# Editing a minibinder against a Spirosoma DjlA domain protein

The target is the co-chaperone DjlA N-terminal domain-containing protein from Spirosoma, or possibly one domain of it.

Target sequence: MAVQDLYMGLGALAYAVAKADGQLHSAESRAIRELLEAEPFGDVARCAFTLKEFHNDSPEEAYQFALRYFEANKRFLDRQRKFHFLRIAHTIADSHNDISDCERALLDRLKADLETL

Starting minibinder: DGEEEEEIRSLIKIILRMIRSFLGSNIDPDYKERLKKLYQKLRKAYDDGDYDEDSEEEIQEVLAELAEIIEEARAEKARREDDDDEEEEEEEEE

Structure prediction before any mutation:
């Protein structure tokens, strides 16, 4: 149990948001990996994201993976970090031309789930 | 402080778990050999249990190399899928 495990969750979350409408293009993947690299333990998040890409997990599988890591490590997931992770998810969703209904629903769900931790 | 040692040990465990999981994938033997070298290096560090500033740098280097291996493998898988699509088009033209 460690703060680094939160970034396993963040990488999976980034994948879930990016894959929410079923498409994840190479340019978008690269931009997301660069965004994650800027974080503390960004290589952990980058690895987690790219493993989900490699295995082509569904958005729901990746989202549940992220929640399991956040729950297991919630002592390190304070209000500031929750807000920051939510902002990262919004940034990824905004990188699409249009925010889809799926992305909007996922972001609303994420906000609610983070508030219950 | 025991908390710093626990954090280092936990990071090693995360990396070892990722490597073990990825080794189970259908990937080129060259990638598996690189992953096994990283695994052995980190396994030794975990078993030795004596961590200093050099240990943290070595762990970060392993993590960066792991990230590169995963990204290379993903890119190759995507390229192979594109090649398969091109082969189907040639068969239809004949």
């Amino acid at each position: 149990m460690a703060v680094q495990d939160l970034y396993m969750g963040l990488g999976a979350l980034a994948y879930a948001v990016a894959k929410a409408d079923g498409q994840l293009h190479s340019a978008e993947s690269r931009a997301i990996r660069e965004l994650l690299e800027a974080e503390p333990f960004g290589d952990v998040a980058r690895c987690a994201f790219t493993l989900k890409e490699f295995h082509n997990d569904s958005p729901e599988e990746a989202y549940q993976f992220a929640l399991r890591y956040f729950e297991a490590n919630k002592r390190f997931l304070d209000r500031q970090r929750k807000f920051h992770f939510l902002r990262i998810a919004h940034t990824i969703a905004d990188s699409h031309n249009d925010i889809s209904d799926c992305e909007r629903a996922l972001l609303d769900r994420l906000k609610a789930d983070l508030e219950t931790l | 402080d025991g908390e710093e040692e626990e954090e280092i040990r936990s990071l090693i465990k995360i990396i070892l778990r990722m490597i073990r999981s990825f080794l189970g994938s259908n990937i080129d033997p060259d990638y598996k050999e690189r992953l096994k070298k990283l695994y052995q290096k980190l396994r030794k560090a975990y078993d030795d249990g004596d961590y200093d500033e050099d240990s943290e740098e070595e762990i970060q280097e392993v993590l960066a190399e792991l990230a590169e291996i995963i990204e290379e493998a993903r890119a190759e898988k995507a390229r192979r899928e594109d090649d398969d699509d091109e082969e189907e088009e040639e068969e239809e033209e004949e």

Every structure and change in binding described here is a computational prediction, not an experimental observation.

## Helix 3 beside the target's Phe54

The first mutant, K77I, makes the modelled interaction much weaker. In the starting design, Lys77 on the binder's helix 3 lies against the target's Phe54 and hydrogen bonds to its backbone. Isoleucine's side chain cannot donate that bond, which may explain the loss, although the mutant cannot be placed reliably on the target. The starting design remains the current lead.

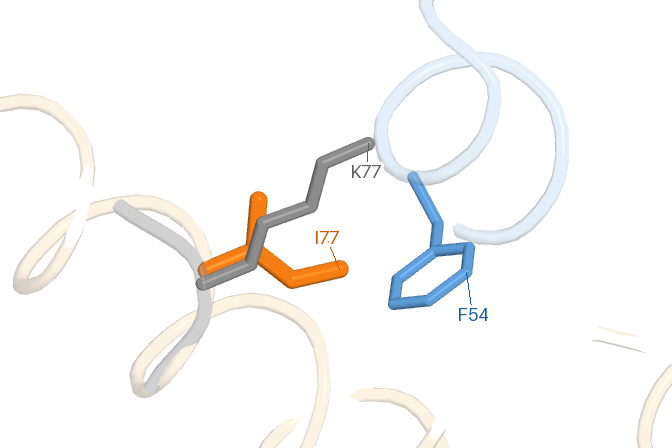
K77I overlaid on the earlier design's pose near target Phe54, with the old side chain gray, the new one orange and the target blue. In every panel, a dashed line is a polar contact in that particular model; the text follows the consensus of the predictions, so the two can differ.

R74L is predicted to stabilize the complex. The binder's Arg74 rests against the target's Glu53 and Phe54 and forms a salt bridge with Glu53, but it also brings a positive charge close to the target's Arg33. Leucine keeps the packing while shedding both the salt bridge and the like-charge pairing. Relief from repulsion, along with a nonpolar neighbor for the aromatic ring, probably outweighs the lost bridge. This mutant becomes the current lead.

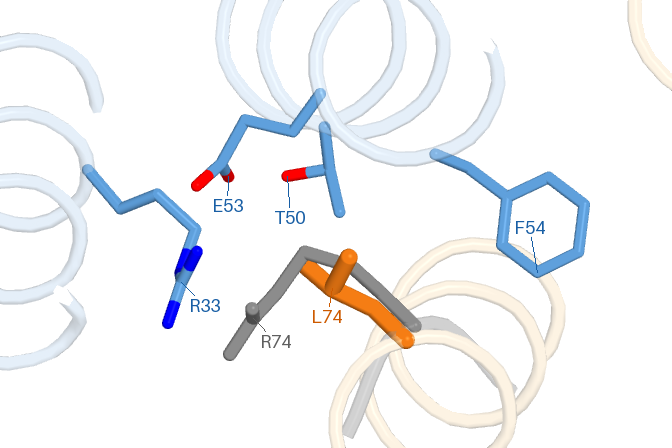
R74L with target residues Arg33, Thr50, Glu53 and Phe54.

## Around the target's Met8, Cys47 and Leu51

The calculation strongly disfavors M18Q/I70A. In the current lead, Met18 on helix 1 touches the target's Met8, Cys47 and Leu51, while Ile70 on helix 3 covers its Cys47, Thr50 and Leu51. After the edits, Gln18 retains only Leu51 and Ala70 only Thr50. The binder also loses the salt bridge from its Arg17 to the target's Asp5, and the contact from its Ala73 to the target's Phe54. Thinner hydrophobic packing is a likely cause, though this mutant cannot divide the blame between its edits.

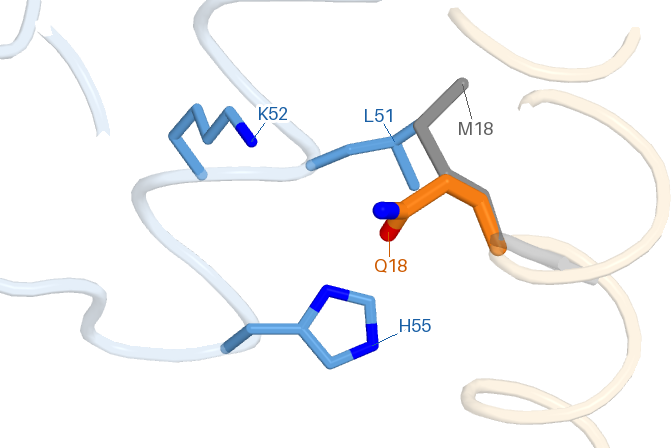
M18Q with target Leu51, Lys52 and His55, with the old binder superimposed on the new pose.

With M18Q alone, the modelled interaction is again far weaker, and no dependable bound arrangement emerges. Keeping the binder's Ile70 is therefore not enough. A plausible reading is that a polar amide is costly to bury among the target's Met8, Cys47 and Leu51, where methionine is chemically at home.

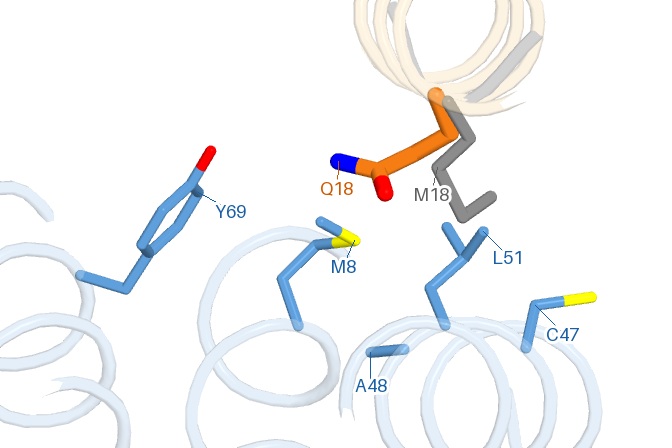
M18Q laid onto the earlier design's pose, among target Met8, Cys47, Ala48, Leu51 and Tyr69.

M18W is predicted to destabilize the complex severely. Tryptophan is hydrophobic, but its broad, rigid ring may not fit where flexible methionine nestles against the target. The mutant's placement is too uncertain to confirm any crowding.

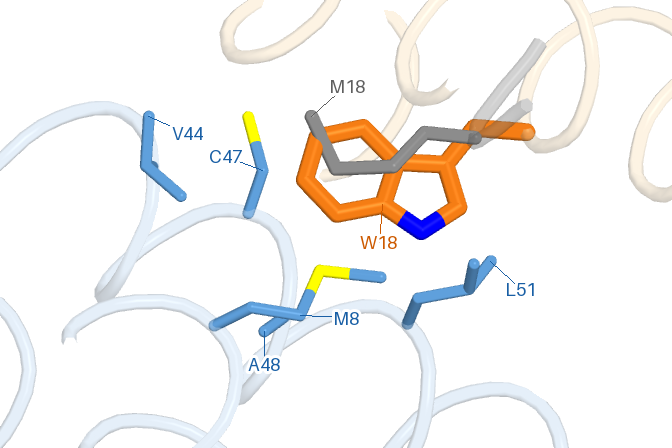
M18W with target Met8, Val44, Cys47, Ala48 and Leu51.

The double mutant M18Q/A78K is favored by the calculation. Here the binder's Gln18 stays against the target's Met8 and Leu51, gives up Cys47, and hydrogen bonds to the backbone of the target's Val44, which the binder's Ile14 now touches too. On helix 3, Ala78 has no steady partner, whereas Lys78 hydrogen bonds to the target's Ser26 and forms a salt bridge with its Glu53.

Comparison with M18Q alone shows that adding Lys78 turns a large loss into a gain. Perhaps it holds the binder in a position where the glutamine's amide finds a partner. A78K is not tested by itself, so whether glutamine improves on methionine is unknown. Both edits join R74L in the current lead.

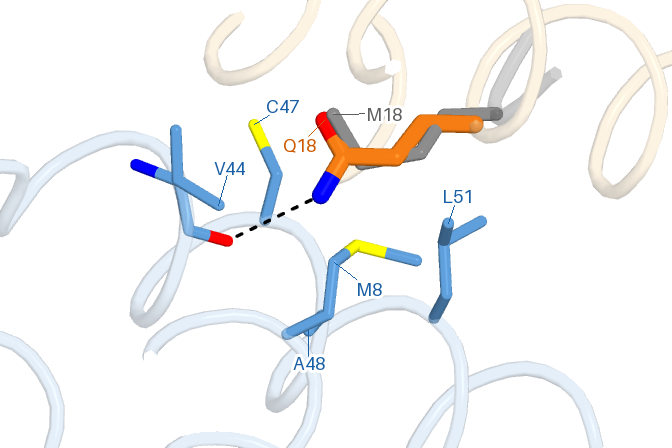
M18Q surrounded by target Met8, Val44, Cys47, Ala48 and Leu51.

## The binder's glutamates

E71K sharply weakens the modelled interaction. Glu71 on helix 3 lies along the target's Arg33 and forms salt bridges with both Arg33 and Arg46. The mutant has no trustworthy bound structure, but lysine would be expected to turn attraction to those arginines into repulsion.

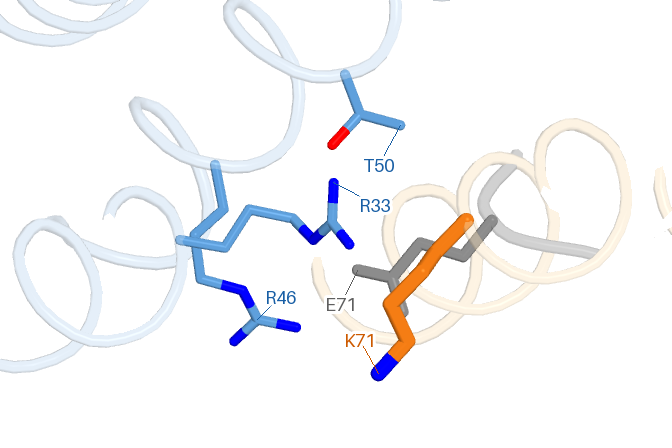
E71K with target Arg33, Arg46 and Thr50.

E57A leaves the predicted stability of the complex about the same. This position also belongs to helix 3, but neither glutamate nor alanine keeps any steady contact with the target, which probably explains why the charge is dispensable. The edit is not carried forward.

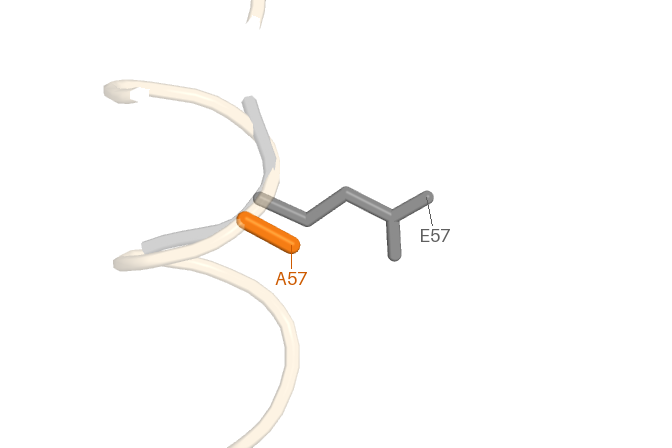
E57A, with no target residue near enough to be drawn.

The calculation is essentially indifferent to E7S. Glu7 on helix 1 hydrogen bonds to the target's Gln4 through its own backbone, and serine preserves that bond while adding one from its side chain. The new bond may be worth little more than the bonds to water that it replaces. The current lead keeps Glu7.

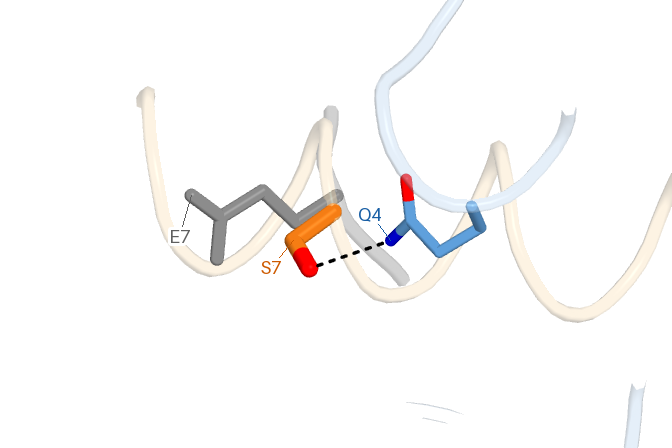
E7S beside target Gln4.

## Along the target helix from Cys47 to Phe54

For L66Y, the prediction is a greatly destabilized complex. Both leucine and tyrosine at this helix 3 position touch the target's Cys47, and the differences appear over on helix 1. The binder's Ile14 and Gln18 lose their contacts with the target's Val44, and its Arg17 loses the salt bridge to the target's Asp5. The larger ring seems to preserve its own contact at the price of shifting the neighboring helix.

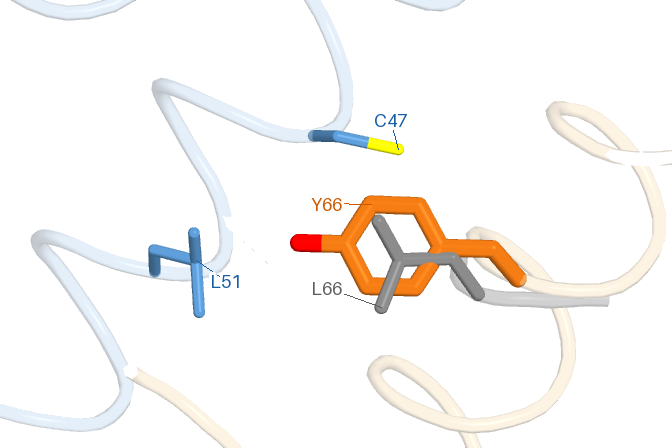
L66Y with target Cys47 and Leu51.

F22L is heavily disfavored by the calculation. Phe22 on helix 1 sits against the target's Leu51 and Phe54. With leucine, the binder finds no convincing position on the target, suggesting that being hydrophobic is not enough here and that the ring's reach or flat shape matters.

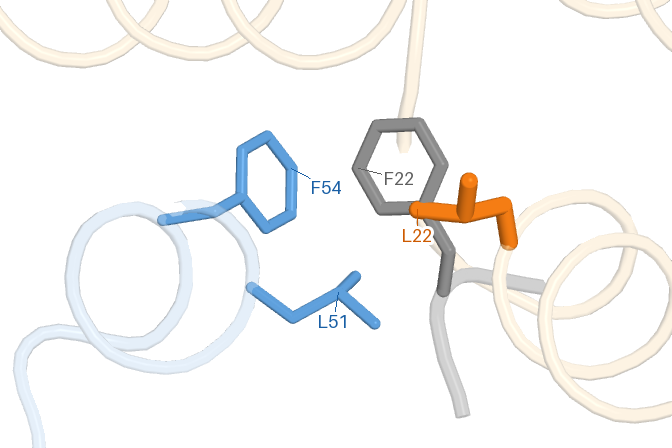
F22L next to target Leu51 and Phe54.

The modelled interaction gets weaker with I70F, though the drop is less severe. Phenylalanine meets the same target residues as isoleucine, namely Cys47, Thr50 and Leu51, but the binder's Ala73 comes away from the target's Phe54. The extra bulk may prop this stretch of helix 3 off the surface.

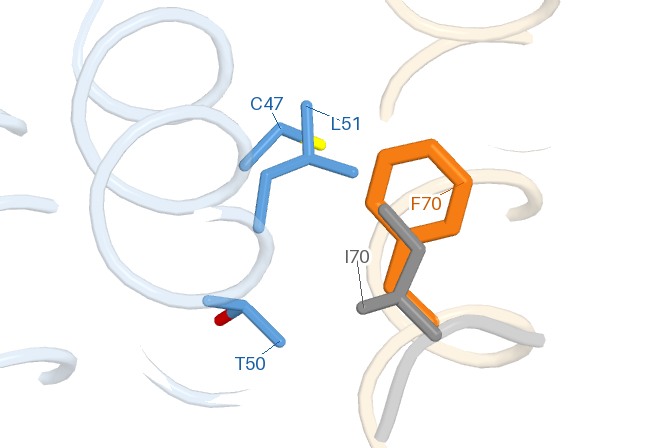
I70F with target Cys47, Thr50 and Leu51.

## Back to the target's arginines and Phe54

E71W brings a large predicted destabilization of the complex. Tryptophan cannot replace the salt bridges from the binder's Glu71 to the target's Arg33 and Arg46, and the mutant's binding geometry is unresolved. Since both a neutral and a positive replacement fare badly, loss of the negative charge is a likely common cause, although bulk could contribute.

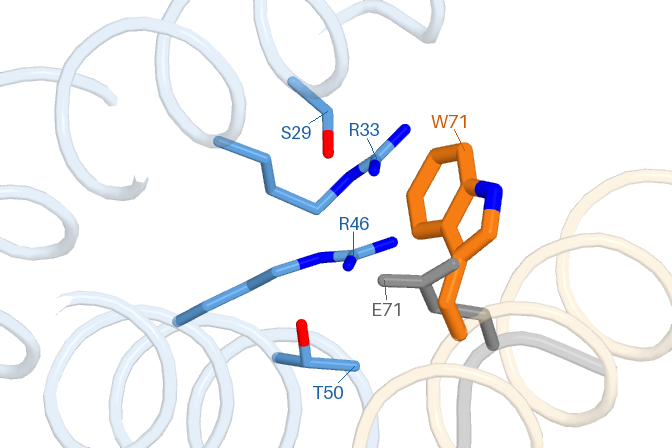
E71W with target Ser29, Arg33, Arg46 and Thr50.

With F22D, the modelled interaction becomes far weaker. Aspartate removes the ring that meets the target's Leu51 and Phe54, offering these nonpolar residues a short, charged group instead. There is no reliable structure to inspect, but the result agrees with F22L in pointing to a need for a large hydrophobic surface.

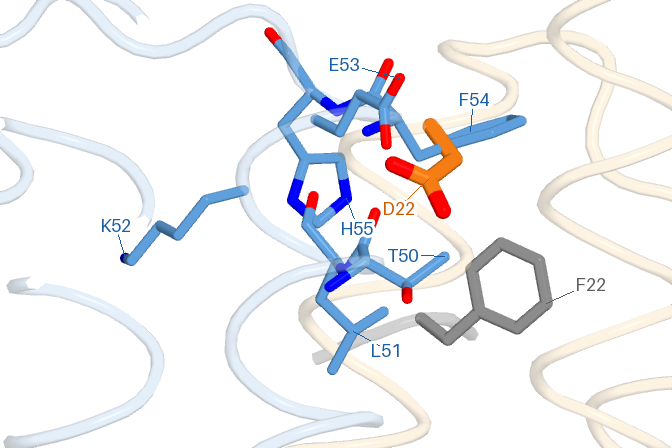
F22D superimposed on the earlier design's pose, alongside target residues Thr50 through His55.

The calculation also strongly disfavors F22L/S25G. In the current lead, Ser25 in the loop after helix 1 hydrogen bonds to the target's His55. Glycine removes that hydroxyl and may loosen the loop, and the bound arrangement is again uncertain. Because F22L already does badly alone, the result shows only that S25G fails to rescue it.

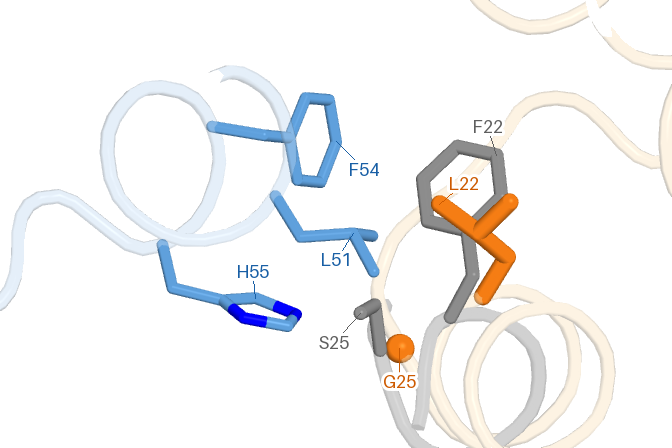
F22L/S25G overlaid on the earlier design's pose, with target Leu51, Phe54 and His55.

E71Q/L74A is predicted to destabilize the complex greatly. Glutamine resembles the binder's Glu71 in shape but lacks the charge for the target's arginines, while alanine removes most of the side chain that Leu74 lays against the target's Glu53 and Phe54. Either loss could matter, and neither edit is tested alone. The mutant's placement is too doubtful for contacts to settle the question.

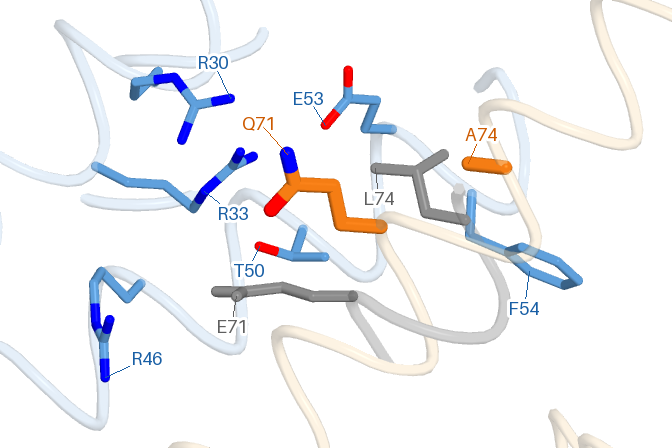
E71Q/L74A with target Arg30, Arg33, Arg46, Thr50, Glu53 and Phe54.

## The whole interface

The best design overall is M18Q/R74L/A78K, which has a confidently predicted interface and a stronger modelled interaction than the starting design.

Final sequence: DGEEEEEIRSLIKIILRQIRSFLGSNIDPDYKERLKKLYQKLRKAYDDGDYDEDSEEEIQEVLAELAEIIEEALAEKKRREDDDDEEEEEEEEE

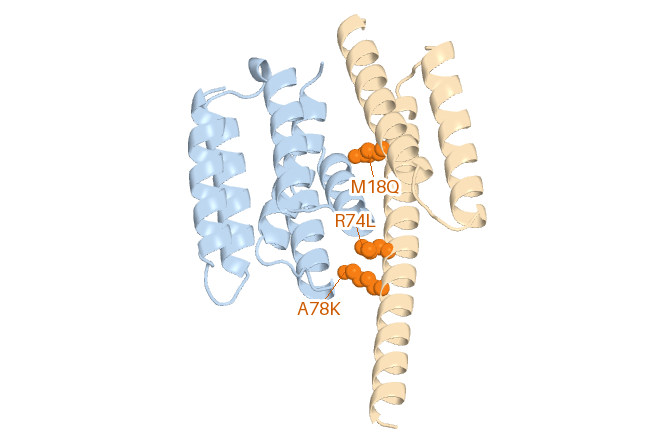
The final complex, with the target pale blue, the binder pale orange and the side chains that differ from the start as orange spheres.

The predictions favor a binder that fits closely along the target's Cys47, Leu51 and Phe54. That means an aromatic Phe22, aliphatic Leu66 and Ile70, and leucine in preference to arginine at binder position 74. Added bulk is disfavored, with aromatic replacements at positions 18, 66 and 70 all losing ground. Position 18 accepts methionine, or glutamine when Lys78 is also present.

Around this center, the predictions favor complementary polar groups: Glu71 facing the target's Arg33 and Arg46, Lys77 reaching the backbone of its Phe54, and Lys78 meeting its Ser26 and Glu53. The edits at binder positions 7 and 57 make little difference. By these calculations, the things to avoid are positive charge beside the target's Arg33, loss of the binder's Glu71 or Lys77, and a smaller or charged replacement for its Phe22.